Researcher: This site on SH3 domain-binding glutamic acid-rich-like protein mixes greasy side chains, exposed loop backbone and charged helices. How does one antibody Fv satisfy them all?

The target is: MVVHVFTSSSSGFVTIKKKQQDVVRFLEANKMKSEEVDIMMSEEQRQWMYKNIPPEKGPVQGNPLPPQIFNRDRYCEDYDSFFESKESNTVFSFLGLKSQLASKEEP

The starting design is: VH: QVQLVQSGAEVKKPGASVKVSCKASGYTFTDYVMNWVRQAPGQGLEWMGNIYILHGYINYNEKFKNRVTMTRDTSTSTVYMELSSLRSEDTAVYYCARVDDSVLDYWGQGTLVTVSS VL: DIVMTQSPDSLAVSLGERATINCKSSQSLYDSFEGKNFVTWYQQKPGQPPKLLIYWASTRASGVPDRFSGSGSGTDFTLTISSLQAEDVAVYYCQNGLDETVTFGGGTKVEIK

The predicted pose of the binder on its target:
């Protein structure tokens, strides 16, 4: 299971860079297997990101901004949702990892 | 060399719309975010919003969100800002400005829009 | 929104004298990830667009004379012109660069006394 973080290396606002770093650092600190996908390096992967976010979760105008978080083909949502999941202590369920689904065998 | 060249001055009546263009050259257009800033006569700078060129994603200043439309044409490296339902207080010079690393590093020459009866 | 408050509104300085412009933000503009204060200064001469002067609180943009310097941190920032020249007559603006909502100070008009 690999979490994919779609990021952008393009110039812009520092807030985008901070959001991307916050996600990546959290995954690294918790030793979660992850891969960064720089959408500036691949038109194909950028278009895949746009297509694989449900329309109701995208912006009213234009296409979604990075960072965007996927577990394989499952959309985990954007930074704001990721941040909220950390605040509510539900981040493992948010990422589709063991904390919420793990113990089917235990209880 | 980075250049931002804007369309010419406009004179409009109240209730009309105006569309200002900003043509970029000297850099990779899609790598950057374009901002719109206006300045009424004798007044300070007022941010109107921006557009992420690659994504087409737009941030609006809430003050303008129902009257402003921002678009881009990547084939001509041009950004457009359209302001509708013009009022006399919309008389201003309108600037496009590129942002890089949170810095508005290059500005267009400005477009004077005059709204008068 | 982060409010940027400039003082004074106008300033008259004799040629060759020091001009000092203050800018205060409603929140800290220091970013620990980048290790920088995200405040930017612009110069606007009559009839011209604003021109980038100082970024990251203290870094001069290319071609900006050494007499211009920026200082400060957190919420309090200063633009200094060490020896005012005639061509420095302009309005100066500070800008919040920390978030995506761009906000400017009200401007400081610098004139020759």
């Amino acid at each position: 299971m690999v979490v994919h973080v779609f990021t952008s290396s393009s110039s812009g606002f520092v807030t985008i860079k901070k959001k991307q770093q916050d996600v990546v650092r959290f995954l690294e600190a918790n030793k979660m297997k992850s891969e960064e996908v720089d959408i500036m390096m691949s038109e194909e992967q950028r278009q895949w990101m746009y297509k694989n976010i449900p329309p109701e979760k995208g912006p009213v105008q234009g296409n979604p901004l990075p960072p965007q978080i996927f577990n394989r083909d499952r959309y985990c949502e954007d930074y704001d949702s990721f941040f909220e999941s950390k605040e509510s202590n539900t981040v493992f369920s948010f990422l589709g990892l063991k904390s919420q689904l793990a113990s089917k065998e235990e209880p | 060399q980075v250049q931002l060249v804007q369309s010419g001055a406009e004179v409009k009546k109240p209730g009309a719309s105006v569309k200002v263009s900003c043509k970029a050259s000297g850099y990779t257009f899609t790598d950057y975010v374009m901002n719109w800033v206006r300045q009424a006569p004798g007044q300070g700078l007022e941010w109107m919003g921006n557009i992420y060129i690659l994504h087409g994603y737009i941030n609006y200043n809430e003050k303008f969100k129902n009257r402003v439309t921002m678009t881009r044409d990547t084939s001509t490296s041009t950004v457009y800002m359209e302001l509708s339902s013009l009022r006399s207080e919309d008389t201003a010079v309108y600037y496009c400005a590129r942002v890089d690393d949170s810095v508005l590093d290059y500005w267009g020459q400005g477009t004077l829009v005059t709204v008068s009866s | 929104d982060i409010v940027m408050t400039q003082s004074p509104d106008s300033l008259a300085v004799s040629l060759g004298e020091r001009a000092t412009i203050n800018c205060k933000s409603s929140q800290s503009l220091y970013d620990s990830f980048e290790g920088k204060n995200f405040v930017t200064w612009y110069q606007q001469k009559p009839g011209q667009p604003p021109k980038l002067l100082i970024y990251w609180a203290s870094t001069r943009a290319s071609g900006v004379p050494d007499r211009f310097s920026g200082s400060g941190s957190g919420t309090d920032f200063t633009l200094t012109i060490s020896s005012l020249q005639a061509e420095d007559v302009a309005v100066y603006y500070c800008q919040n660069g920390l978030d995506e909502t761009v906000t400017f100070g009200g401007g400081t008009k610098v004139e020759i006394k």

Modeller: Every structure and binding outcome here is a computed prediction, not a measurement. Binder residues carry HC or LC, for heavy or light chain, and unlabelled residues are the target's. Numbering runs sequentially along each chain. Each step mutates the parent, the best design so far.

Researcher: Take HC V99I + HC D101S + LC E34M. The valine rests on F13, the aspartate bonds to G12's backbone and pairs with K17, and the glutamate grazes V14 and K17. Would this set the binder back?

Modeller: Yes, predicted binding worsens sharply. No reliable pose emerges, so contacts cannot explain why.

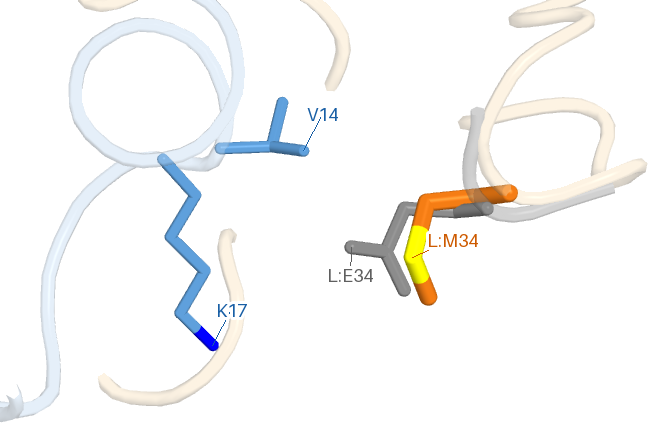
LC E34M near V14 and K17, laid onto the parent's pose, with the old side chain gray, the new orange and target residues blue. In every panel, a dashed line is a polar contact in that particular model; only those that persist from model to model count as bonds in the text.

Researcher: In HC N50M + HC H55T + LC E100S, the asparagine touches F13, the histidine hydrogen-bonds to Y50 and N63, and the glutamate to T15. Would the grip tighten or loosen?

Modeller: Loosen greatly, the prediction says, with no dependable pose. Losing those hydrogen bonds may contribute.

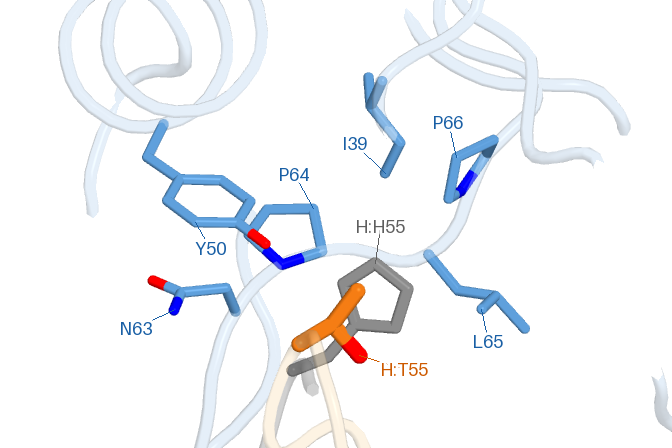
HC H55T among Y50, N63 and L65.

Researcher: HC D101R + LC V102T replaces K17's partner and a valine against F13. Upgrade or downgrade?

Modeller: A large predicted downgrade, again without a settled pose. Arginine might repel K17, and threonine may suit F13 less.

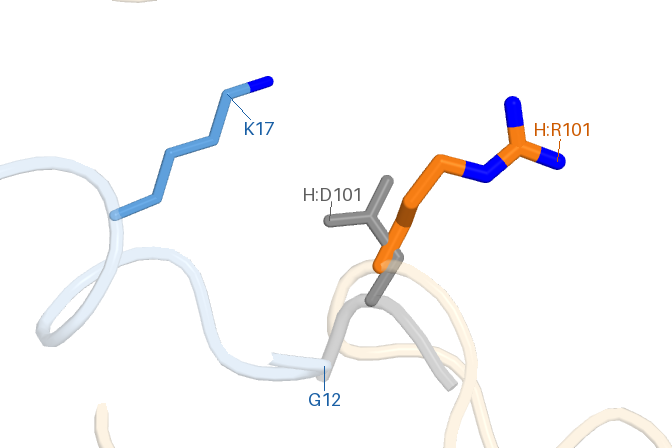
HC D101R beside G12 and K17.

Researcher: With HC D31K + HC Y52F + LC F38Y, the old aspartate skims S10, S11 and M40, the tyrosine meets L65, and the phenylalanine V14. A step backward?

Modeller: No, a predicted step forward, and the new parent. HC K31 makes a backbone hydrogen bond with S10 and touches M40, HC F52 reaches F13 and I16 besides L65, and LC Y38 keeps V14. Elsewhere, LC E100 pairs with K19, while LC V102 leaves F13. Shedding a hydroxyl may suit HC F52's greasy surroundings, though no mutation is isolated.

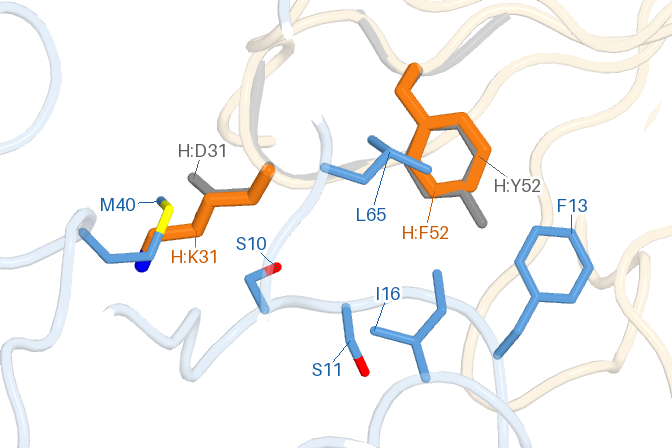
HC Y52F + HC D31K with S10, F13, I16, M40 and L65.

Researcher: HC G56N + LC F33D changes a glycine just brushing Q61 and G62, and a ring lying against K17, K18, Q21 and R25. Tighter or looser?

Modeller: Tighter, as modelled, so this becomes the parent. HC N56 hydrogen-bonds to Q61 and touches G62, while LC D33 forms salt bridges with K18 and R25. Both plausibly help by giving polar groups complementary partners.

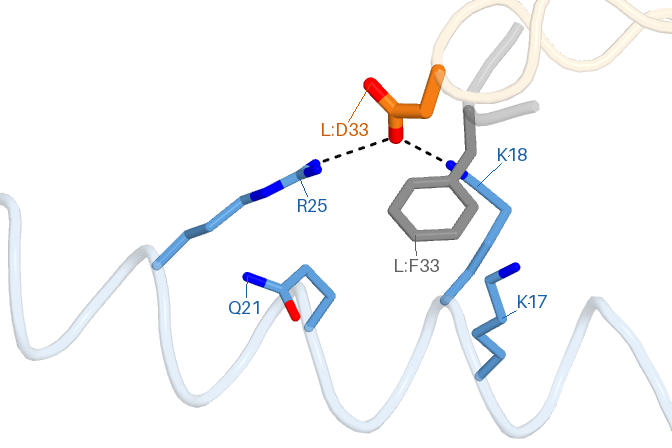
LC F33D facing K17, K18, Q21 and R25.

Researcher: In HC L54P + HC D101S + LC G97S, the leucine contacts M40 and R46, the aspartate now holds only G12's backbone, and the glycine scarcely reaches V14. Upgrade or downgrade?

Modeller: A computed downgrade. Proline keeps M40 but loses R46, HC S101 loses the backbone bond, and LC S97 adds little. Either loss could be responsible.

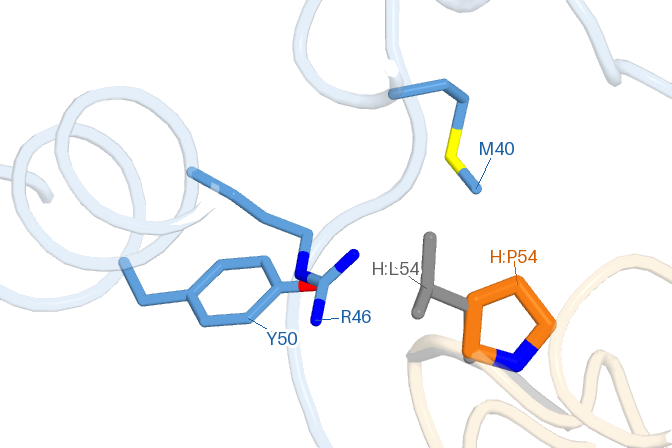
HC L54P near M40, R46 and Y50.

Researcher: LC D31Y + LC Y38M replaces an aspartate paired with K18 and a ring on V14. Would binding suffer?

Modeller: No, the prediction is more like standing still, and the parent stays. Tyrosine lies against V14 and K18, and methionine keeps V14. Added packing may offset the lost salt bridge.

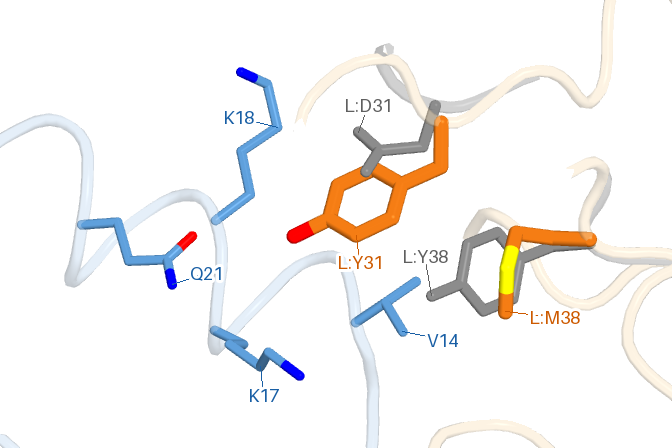
LC D31Y + LC Y38M beside V14 and K18.

Researcher: Consider HC S102E + LC E100T. The serine bonds to the backbone of G12 and V14; the glutamate touches F13 and I16 and bonds to T15 and K19. Would the hold tighten or loosen?

Modeller: It is expected to loosen greatly. HC E102 keeps serine's bonds, but neighbouring HC D101 loses G12, and LC T100 misses T15 and K19. Crowding at one position and short reach at the other are plausible causes.

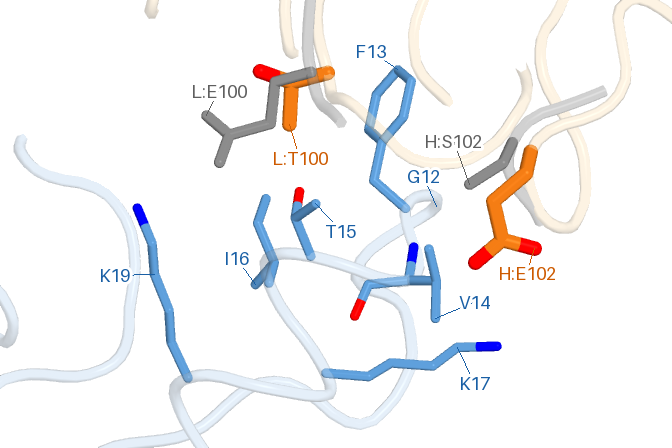
HC S102E + LC E100T around G12, F13, V14, T15 and K19.

Researcher: HC N56Y + HC Y57N + HC S102T alters Q61's partner, a ring on P59 and L65, and that backbone-binding serine. Upgrade or downgrade?

Modeller: A steep predicted downgrade. HC N57 gains a bond to N63's backbone but leaves P59, HC Y56 loses the Q61 bond, and HC T102 loses the V14 bond. HC D101 also releases G12. The losses apparently outweigh the gain.

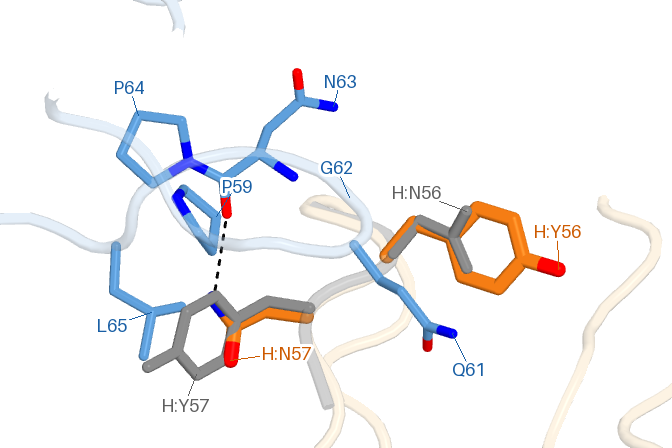
HC Y57N + HC N56Y along P59, Q61, N63 and L65.

Researcher: HC N50L + HC Y57L replaces an asparagine now hardly touching F13 and the same ring on P59 and L65. A step backward?

Modeller: Yes, modelled binding worsens. HC L50 meets F13 and HC L57 keeps both partners, yet HC N56 and HC I58 lose Q61, suggesting that the loop shifts.

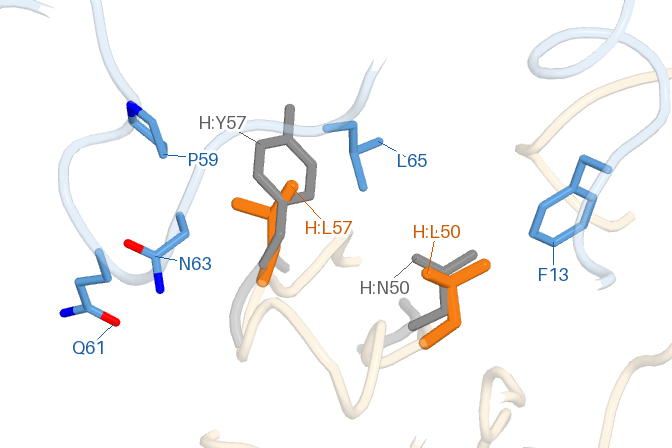
HC Y57L + HC N50L with F13, P59, Q61 and L65.

Researcher: In HC I58T + HC V99Y, the isoleucine leans on Q61 and the valine on F13. Tighter or looser?

Modeller: Looser, by prediction. Threonine only grazes Q61, tyrosine leaves F13, and both backbone bonds to G12 disappear. The ring may be too bulky there.

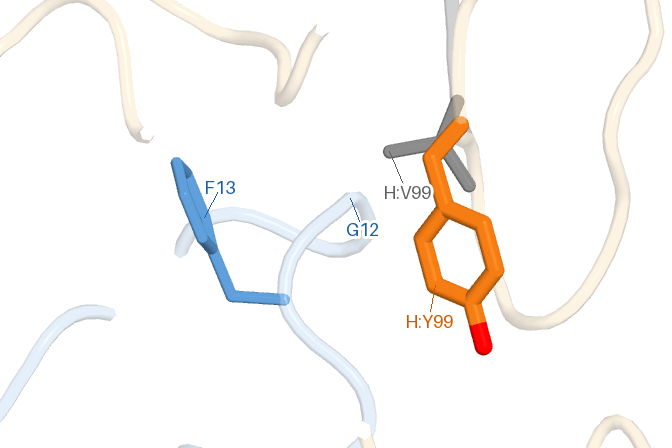
HC V99Y near G12 and F13.

Researcher: HC V33T + HC S102N + LC D99V changes another valine on F13, the serine holding G12 and V14, and an aspartate skimming F13 and T15. Upgrade or downgrade?

Modeller: A large computed downgrade. Threonine and asparagine keep the old contacts and valine settles on T15, though HC K31 loses its S10 bond. The contacts hardly explain such a drop.

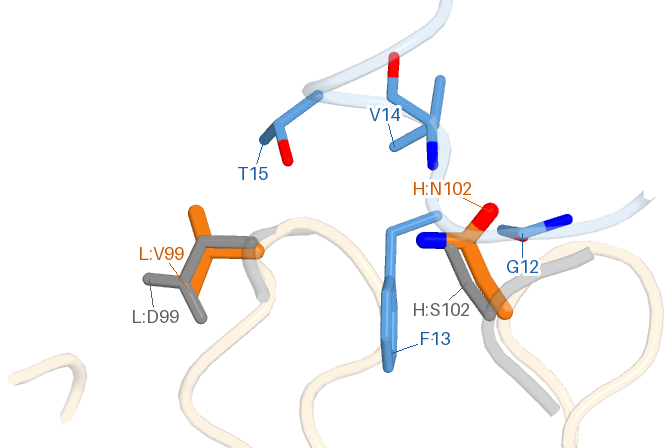
HC S102N + LC D99V beside G12, F13, V14 and T15.

Researcher: Take HC F52I + HC L54R + HC H55L. The phenylalanine covers F13, I16 and L65, the leucine M40 and R46, and the histidine bonds to Y50 and N63. Would the binder lose ground?

Modeller: Yes, predicted binding is far worse, with no trustworthy pose. Arginine near R46 and the removal of two rings are suspects only.

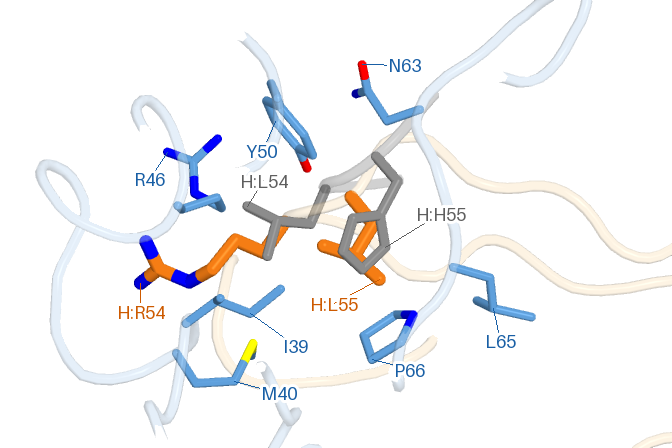
HC H55L + HC L54R among M40, R46, Y50 and N63.

Researcher: HC N56G + HC Y57F + LC E100D alters Q61's partner, the ring on P59 and L65, and the glutamate spanning F13, T15, I16 and K19. Would the grip tighten or loosen?

Modeller: Loosen markedly, as computed. Phenylalanine preserves the packing, but glycine forfeits the Q61 bond and aspartate retains only F13. The same charge on a shorter side chain seems insufficient.

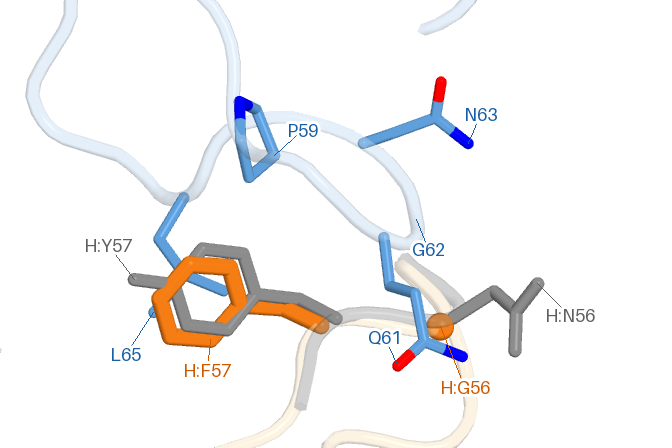
HC Y57F + HC N56G near P59, Q61, G62 and L65.

Researcher: In HC D101T + LC D33N + LC L98I, the first aspartate holds G12's backbone, the second pairs with K18 and R25, and the leucine brushes V14 and T15. Upgrade or downgrade?

Modeller: Neither; a predicted sideways move, so the parent stays. Threonine keeps G12, asparagine hydrogen-bonds to R25, and isoleucine remains peripheral. Neither charge appears essential in this parent.

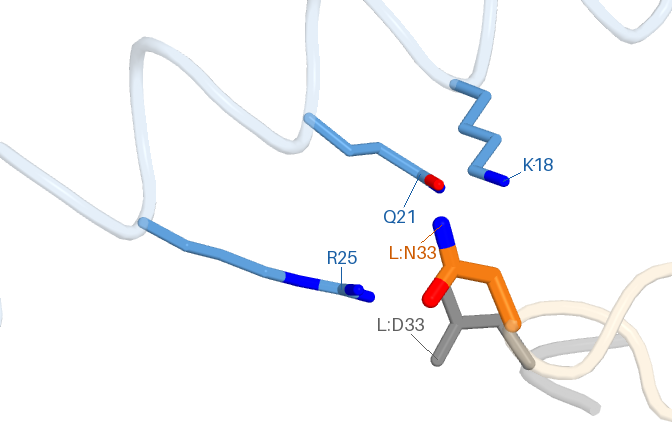
LC D33N facing K18, Q21 and R25.

Researcher: HC I58V + LC D31I + LC V102I changes the isoleucine on Q61, an aspartate paired with K18, and a valine now lacking steady contact. A step backward?

Modeller: No, a modelled step forward, giving a new parent. HC V58 keeps Q61, LC I31 rests on K18, and LC I102 reaches F13. Extra hydrophobic contact may explain the gain, which comes although LC E100 loses its K19 salt bridge and LC D33 nears the like-charged D22.

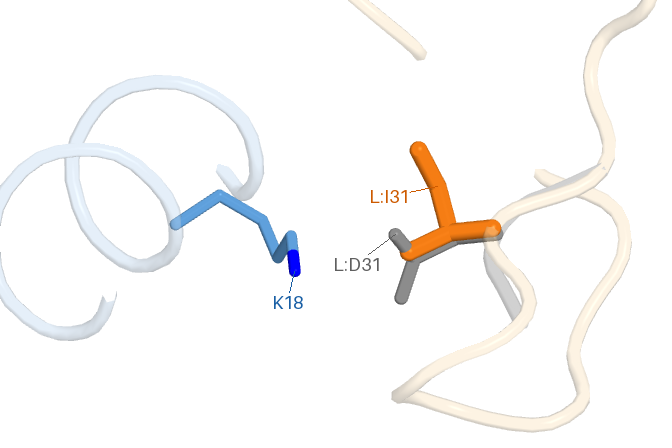
LC D31I beside K18.

Researcher: With HC H55D + HC N56G, the histidine bonds to Y50 and N63 while lying against Y50, L65 and P66, and the asparagine holds Q61. Tighter or looser?

Modeller: Looser, in the prediction. Aspartate keeps the hydrogen bonds but no longer packs against Y50 or P66, and glycine drops the Q61 bond. Either could matter.

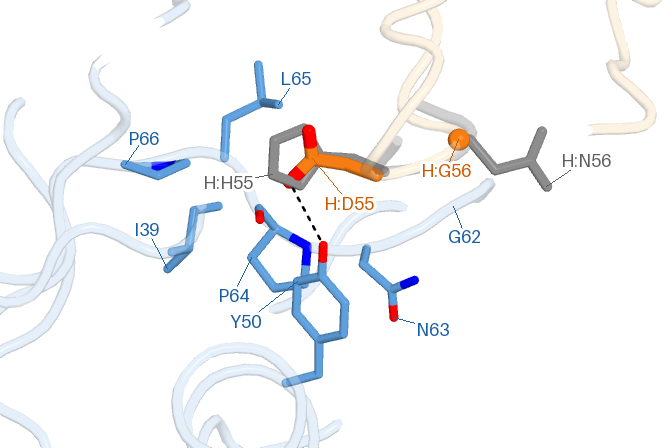
HC H55D + HC N56G among Y50, G62, N63, L65 and P66.

Researcher: Which design comes out best?

Modeller: The one carrying HC D31K + HC Y52F + HC G56N + HC I58V + LC D31I + LC F33D + LC F38Y + LC V102I. It is predicted to bind far better than the start, with a confidently modelled interface.

Its sequence is: VH: QVQLVQSGAEVKKPGASVKVSCKASGYTFTKYVMNWVRQAPGQGLEWMGNIFILHNYVNYNEKFKNRVTMTRDTSTSTVYMELSSLRSEDTAVYYCARVDDSVLDYWGQGTLVTVSS VL: DIVMTQSPDSLAVSLGERATINCKSSQSLYISDEGKNYVTWYQQKPGQPPKLLIYWASTRASGVPDRFSGSGSGTDFTLTISSLQAEDVAVYYCQNGLDETITFGGGTKVEIK

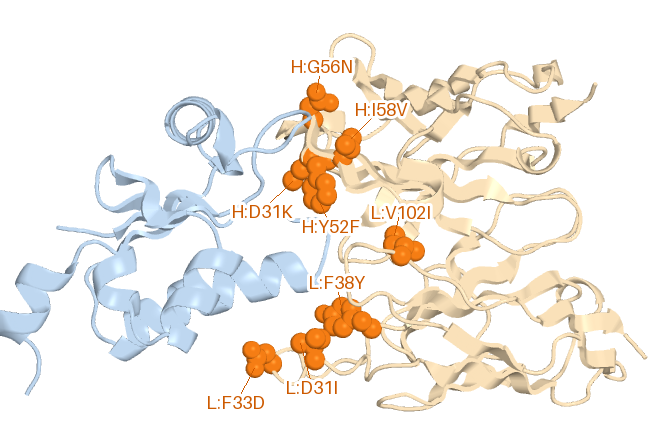
The final complex, with the target pale blue, the binder pale orange and side chains differing from the start as orange spheres.

Researcher: So what does this target want?

Modeller: Mutations come in groups, so individual preferences are inferences. The predictions favor hydrophobic side chains around F13, from HC V33, HC F52, HC V99 and LC I102, with HC L54 against M40 and R46. They favor small HC S102 beside the G12 and V14 backbone, and LC E100, long enough to reach T15. Along the target loop from P59 to P66, they favor HC H55 for both bonding and packing, HC N56 for Q61, and a ring like HC Y57. Near K18 and R25, they favor one acidic or polar partner, as in LC D33, beside a hydrophobic one, LC I31.

They disfavor variants that enlarge HC V99 or HC S102, shorten LC E100, or replace HC L54, HC H55 or HC N56. Overall, preserving close packing and hydrogen bonds appears to matter more than keeping every salt bridge.